# A nanobody against an Oceanithermus glutaredoxin-domain protein

Target, a glutaredoxin domain-containing protein from Oceanithermus: MNPPEVVLLTAPGCRRSERVRRAFKRAGLPFRELPLDDPEGARIAAEHRILASPGILVCGQPVGVFELFPECRFDPARLAARLKEVAPC

Starting nanobody, numbered sequentially along its chain: EVQLVESGGGLVQAGESLRLSCAASGSISSGYTAGWYRQPPGKQREGVAAIYFIDVTFYAESVKGRFAISKANAKNTVYLQMNSLRPEDTAVYYCKVYHEGRTYWGQGTQVTVSS

Structure prediction before any mutation:
């Protein structure tokens, strides 16, 4: 059994990328970070037409930053709903 | 720094139940994801159950319907309720916690299920 994979695509010096990273860490959410200037990160962003940093994928499916951060605050209930929707993966 | 201590293992007969506990100490908040892993004799460690910080749970197919993971955030403790135990559930069970970007493991507790 593997828990669903969460991937955070980040840009260097991006304040929103830093805010999302911090929120995920404080919440205890396991995730893999891939910079957009890394070839794998760039490939994933192109594949899913992710045009802005940060990008978020849950089990390989893009999730909008504003979907999880309404009013610029992390909403764990929205992540829970998405995890239940796409799991298991 | 977080330290994890598992307890509740033991020797039981098939069909019986056990409840494992994993107490977390040190600098820990309620924002953590936890899981239980097991290592059967002569085999590699395998995932059993996980509970995310938002109480979303995941289970290995072999234990669905028999095992239940939960956590008590006020006690910083994670539980694994193991019902309808089978001899193939015999293993050392390990607690894992992901907190503030780091992964922590317990030392393990032995569960032995005899026929």

The target's site was largely nonpolar. Its helices supplied Lys25 to Ala27 and a face running from Pro76 to Lys84, while its loops supplied Met1, Pro3, Pro4, Gly28 to Pro30, and Ala87. All structures and binding outcomes here came from a prediction model, and none was measured.

## The Gly28 loop and neighbouring helices

Round 1 made Y32N+T33W in CDR1. Tyr32 had grazed the target's Ala27 and Gly28, while Thr33 hydrogen-bonded to the Gly28 backbone and rested on Pro30. The pair rendered the binder far less sticky in prediction, and no reliable pose emerged. Tryptophan may have crowded the backbone contact, but either change could have been responsible.

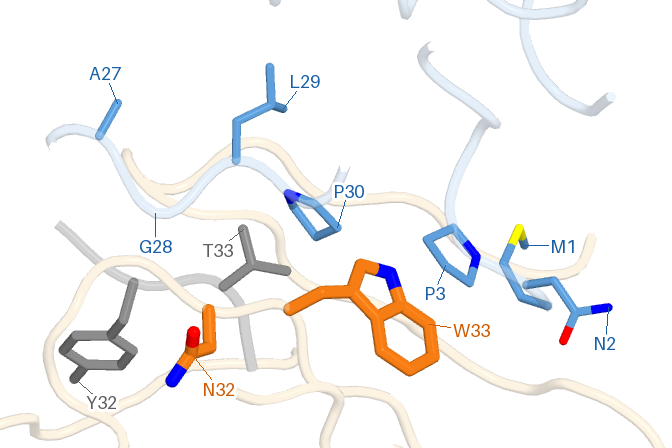
Y32N+T33W near the target's Ala27 to Pro30, with old side chains in gray, new ones in orange and target residues in blue. Here and below, any dashes link polar atoms that lie close in one sampled model; the description keeps to bonds found in a majority of the models.

Round 2 tried F53I+Y98H. Phe53, in CDR2, had lain against the target's Ala27, Leu29, Phe74, Pro76 and Leu79, and Tyr98, in CDR3, against Gly28, Leu29 and Pro30. With both introduced, predicted binding improved, giving a new running best. Ile53 gave up Leu29 and Phe74 but reached Ala80, and His98 kept only Pro30. Smaller side chains may have seated more easily, though this round could not divide the credit.

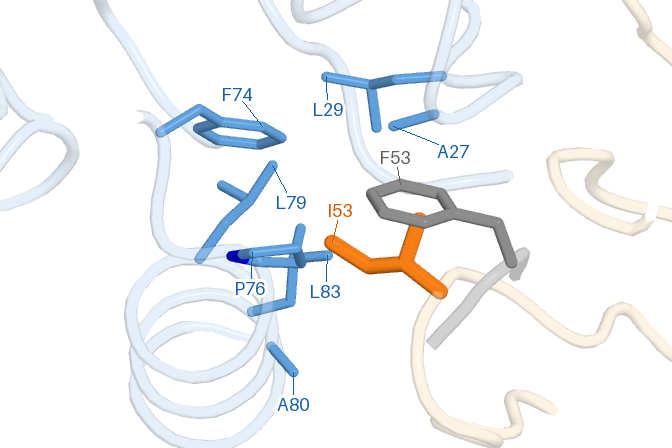
F53I among the target's Ala27, Leu29, Phe74, Pro76, Leu79 and Ala80.

Round 3 tested T33S+H98Y, where Thr33 had bonded to the target's Gly28 backbone and both residues had touched Pro30. Modelled binding was worse than that of the running best. Ser33 kept its predecessor's contacts, Tyr98 regained Gly28 and Leu29, and the binder's Asp55 formed a salt bridge with the target's Lys84. These gains did not explain the decline, although Ile53 did lose the target's Ala27.

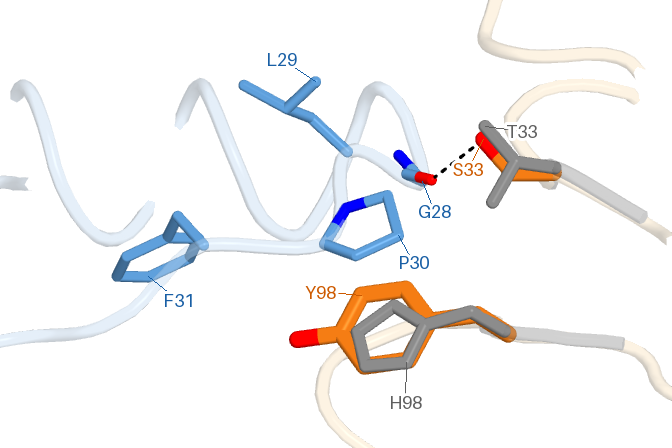
T33S+H98Y beside the target's Gly28, Leu29 and Pro30.

## The CDR2 face and CDR1

Round 4 combined Y32L+F58N. Tyr32 had only brushed the target, whereas Phe58, in CDR2, had covered its Pro4 and Ala87. The changes left the binder much less sticky in the model, without a dependable pose. A small polar amide plausibly made a poor cover for that nonpolar patch, but its effect was not separated from that of Leu32.

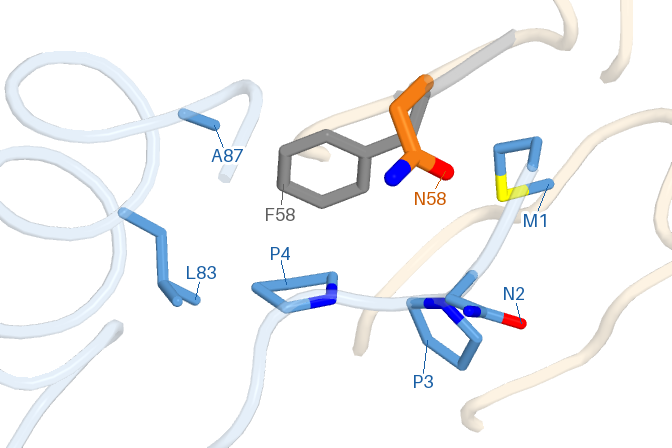
F58N, laid onto the earlier design's pose, near the target's Pro3, Pro4, Leu83 and Ala87.

Round 5 paired I53L+H98Y. Ile53 had touched the target's Ala27, Pro76, Leu79 and Ala80, and His98 its Pro30. When these changes entered the running best, computed binding declined. Tyr98 again spread across Gly28 to Pro30, but Leu53 held only Leu79 and Ala80, and the binder's Ile54 lost the target's Pro76 and Ala77. Looser packing on the helix may have contributed.

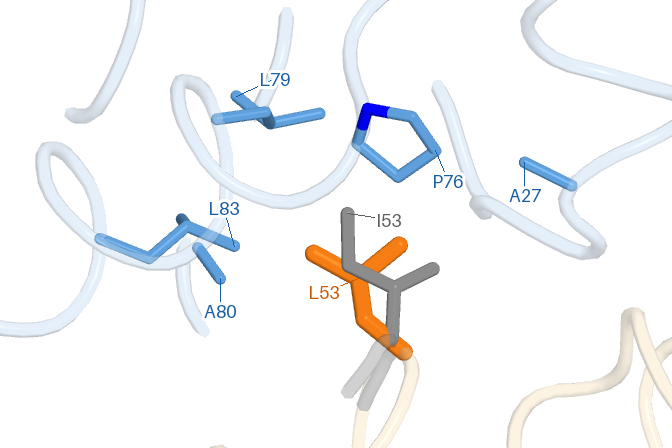
I53L beside the target's Ala27, Pro76, Leu79 and Ala80.

Round 6 made Y52L alone, replacing a CDR2 ring that had contacted the target's Pro3, Pro4, Leu29 and Pro30. Predicted binding fell far below that of the running best, and the binder could not be placed with confidence. Prolines stack well against aromatic faces, so leucine probably lacked the breadth and flatness to bridge the two loops.

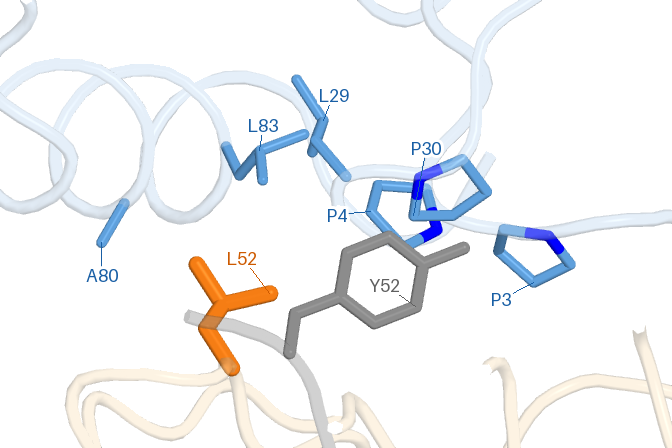
Y52L near the target's Pro3, Pro4, Leu29 and Pro30.

Round 7 brought G31K+V56S. Gly31, in CDR1, had shared a backbone hydrogen bond with the target's Gly28, and Val56, in CDR2, had leaned on Ala80 and Lys84. The pair made the binder far less sticky by prediction, with no trustworthy pose. Lysine might have disturbed the backbone approach, and serine might have weakened nonpolar packing.

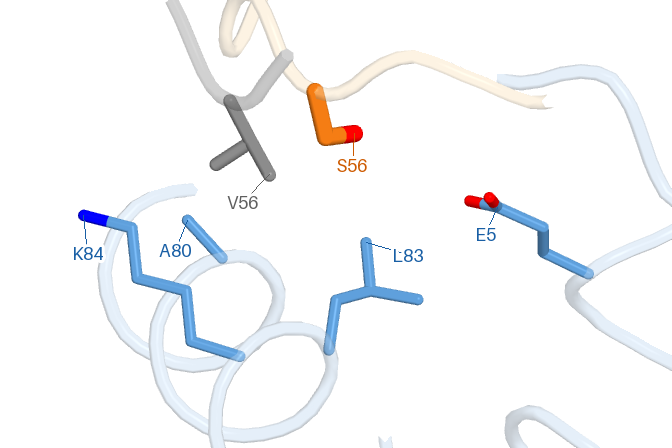
V56S near the target's Ala80, Leu83 and Lys84.

## The aromatic positions and Gly31

Round 8 tested Y32W, where tyrosine had scarcely met the target's Ala27 and Gly28. On its introduction, modelled binding improved, and the variant became the running best. Trp32 made equally little contact, but its neighbours shifted: the binder's Ser30 reached the target's Arg26, and Thr33 traded packing on Pro30 for Gly28. The larger ring may therefore have acted indirectly, by shaping CDR1.

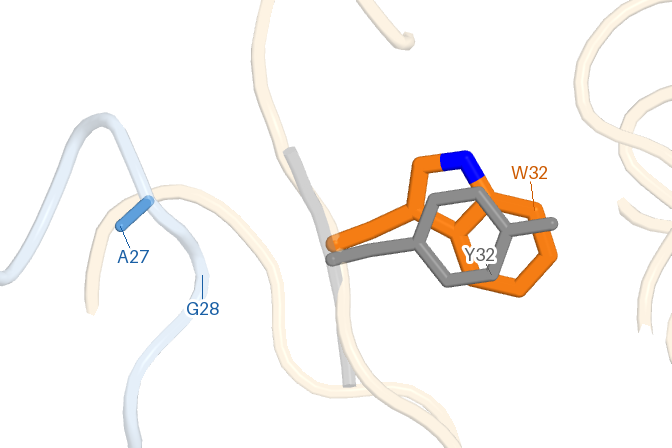
Y32W beside the target's Ala27 and Gly28.

Round 9 tried F58Y+H98Y. Phe58 had by then covered the target's Pro3, Pro4, Leu83 and Ala87, while His98 remained on Pro30. Computed binding was far worse than that of the running best. Tyr58 exchanged Leu83 for Met1, and Tyr98 added Gly28 and Leu29. CDR1 lost its packing on the target's Arg26 and Gly28 and its backbone bond to Arg26, suggesting that the rings had nudged the binder out of position.

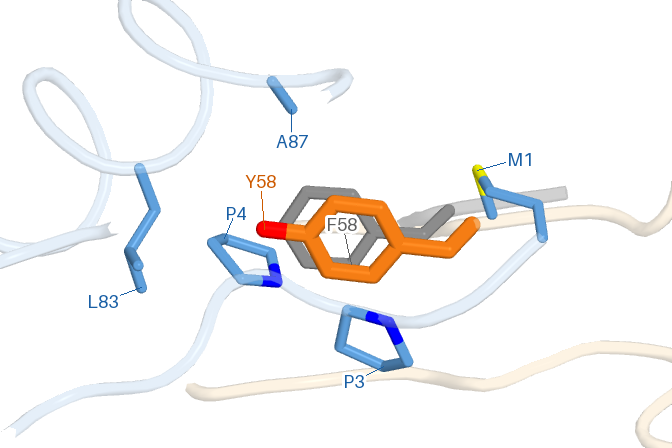
F58Y among the target's Met1, Pro3, Pro4, Leu83 and Ala87.

Round 10 made Y52K, removing the ring from the target's Pro3, Leu29 and Pro30. This rendered the binder much less sticky in prediction, and no credible pose remained. Lysine would have brought charge into a nonpolar area and, like leucine, offered no flat face, which pointed to the ring as the likely requirement.

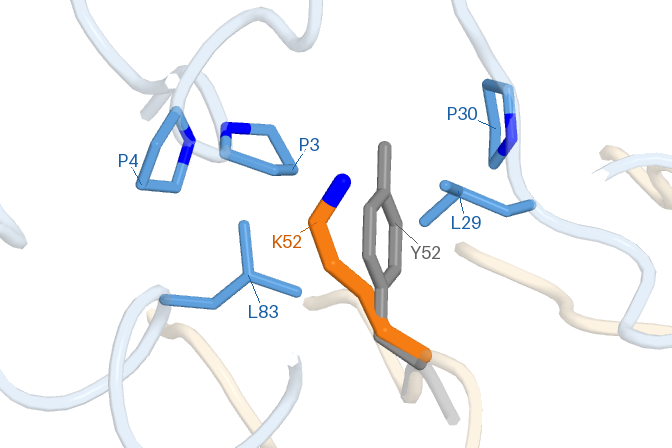
Y52K, laid onto the earlier design's pose, near the target's Pro3, Leu29 and Pro30.

Round 11 isolated G31K, at a glycine whose backbone now bonded to that of the target's Arg26. With lysine introduced, predicted binding dropped sharply, and the pose was again unreliable. This change could thus have accounted for round 7 by itself. Glycine probably allowed a close approach or a backbone conformation that lysine could not.

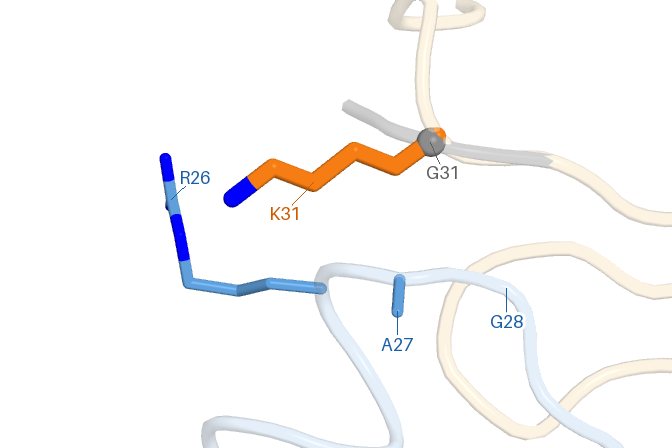
G31K, laid onto the earlier design's pose, beside the target's Arg26, Ala27 and Gly28.

## CDR3 and the N-terminal patch

Round 12 joined H98Y+E100L in CDR3. His98 had touched the target's Pro30, and Glu100 had just skirted Lys25 and Arg26. Modelled binding was weaker than that of the running best. Leu100 stayed peripheral, Tyr98 covered Gly28 to Pro30, and the binder's Thr33 lost its packing on Gly28. Removing an acid near basic residues might have mattered, but no variant tested that alone.

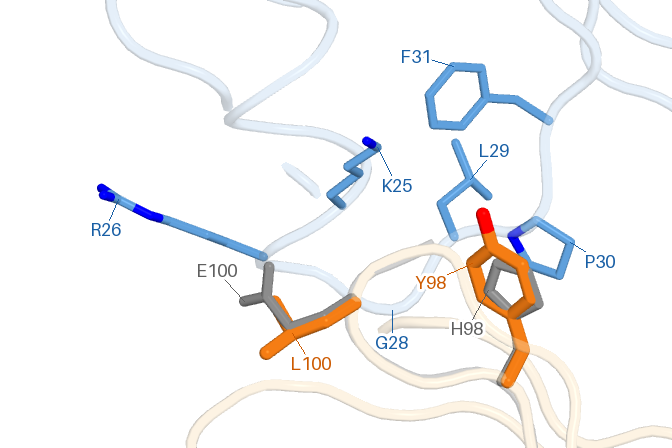
H98Y+E100L near the target's Lys25, Arg26 and Gly28 to Pro30.

Round 13 made only H98Y, at the histidine resting on the target's Pro30. The change left the binder less sticky in the model. Once more Tyr98 added Gly28 and Leu29 while Thr33 stopped packing on Gly28. The bigger ring may have competed with CDR1 for this loop, so touching more of the target was no advantage.

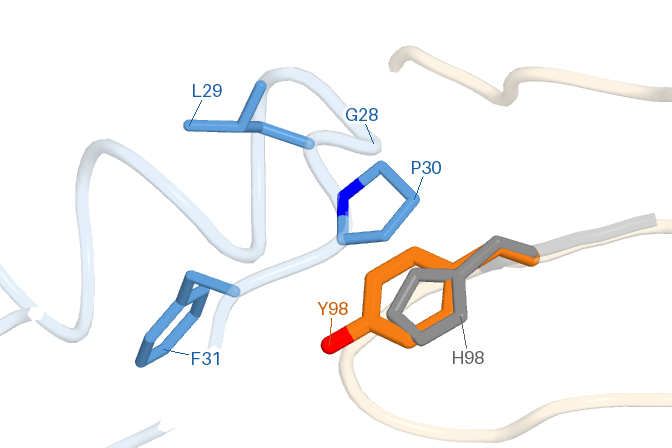
H98Y beside the target's Gly28, Leu29 and Pro30.

Round 14 tested F58Y alone, where phenylalanine had contacted the target's Pro3, Pro4, Leu83 and Ala87. When it was introduced, computed binding declined steeply. Tyr58 reached Met1 and hydrogen-bonded to the Leu83 backbone, but no longer packed against Leu83, and the binder's Ser30 lost the target's Arg26. Accommodating the hydroxyl apparently cost more than its bond repaid.

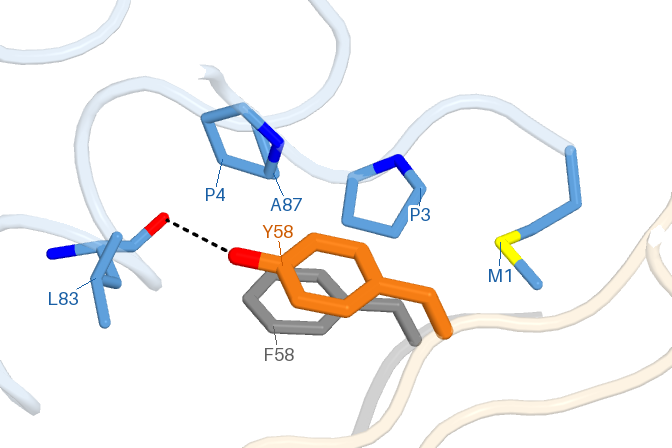
F58Y against the target's Met1, Pro3, Pro4, Leu83 and Ala87.

## The Pro76 helix

Round 15 made I54E in CDR2, where isoleucine had touched the target's Pro76 and Ala80. Predicted binding exceeded that of the running best, and the change was carried forward. Glu54 kept both contacts and added Ala77, without forming a salt bridge. Its methylenes may have packed while its charge faced water, though the contacts left the reason uncertain.

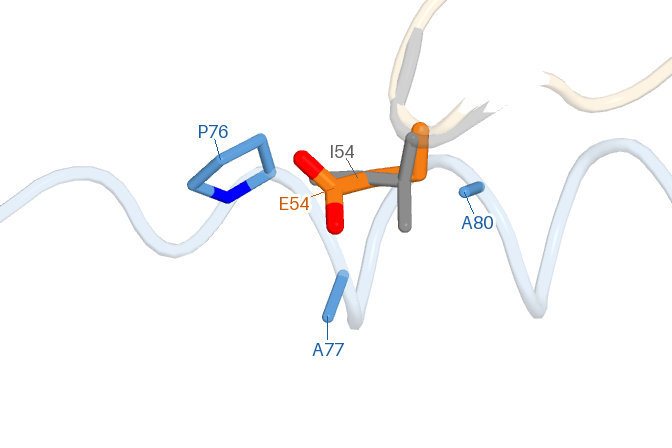
I54E beside the target's Pro76, Ala77 and Ala80.

Round 16 tried I53L alone. Ile53 had nestled among the target's Ala27, Leu29, Pro76, Leu79, Ala80 and Leu83. The change made the binder less sticky in prediction. As in round 5, Leu53 retained only Leu79 and Ala80, and neighbouring Glu54 lost the target's Pro76 and Ala77. Since the two side chains are isomers, the position of the branch probably governed the fit.

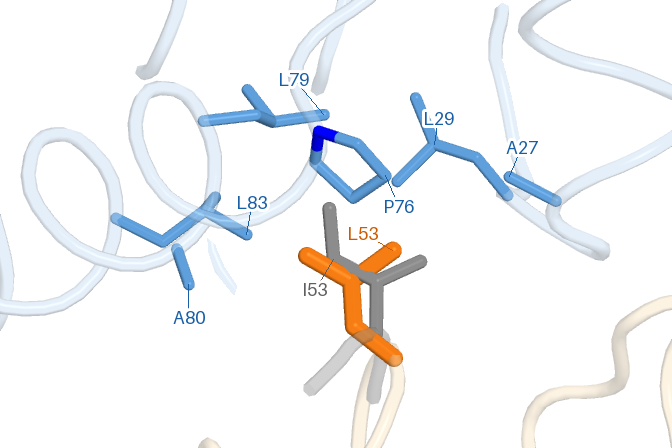
I53L among the target's Ala27, Leu29, Pro76, Leu79, Ala80 and Leu83.

## The whole interface

The overall best came from round 15 and carried Y32W+F53I+I54E+Y98H. It had a confidently modelled interface and was predicted to bind far better than the starting design.

Final nanobody: EVQLVESGGGLVQAGESLRLSCAASGSISSGWTAGWYRQPPGKQREGVAAIYIEDVTFYAESVKGRFAISKANAKNTVYLQMNSLRPEDTAVYYCKVHHEGRTYWGQGTQVTVSS

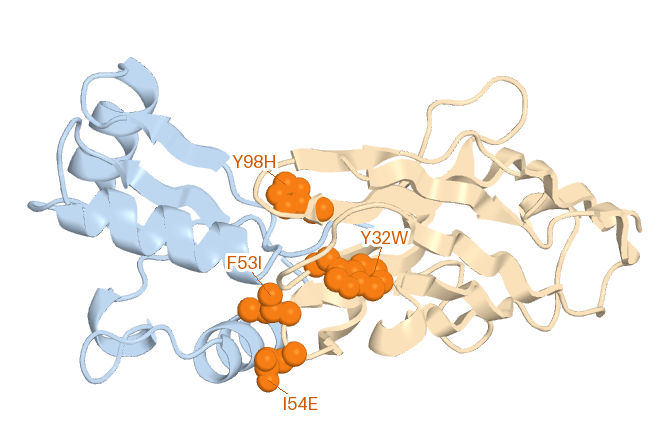
The final complex, with the target in pale blue, the binder in pale orange and side chains that differ from the start as orange spheres.

The predictions favored a closely fitted nonpolar CDR2 core: aromatic Tyr52 across the target's Pro3, Leu29 and Pro30, beta-branched Ile53 between its helices, and Phe58 on its N-terminal patch and Leu83. In CDR1 they favored Gly31 bonding to the target's Arg26 and Gly28 backbones, with bulky Trp32 alongside. Compact His98 suited the target's Pro30, and acidic Glu54 its Pro76 helix. The binder's Thr33 and Val56 also held contacts, but were never changed alone.

The changes to avoid, by these predictions, were lysine at binder position 31, leucine or lysine at 52, leucine at 53, and tyrosine at 58 or 98, even where a larger ring offered an extra contact or hydrogen bond.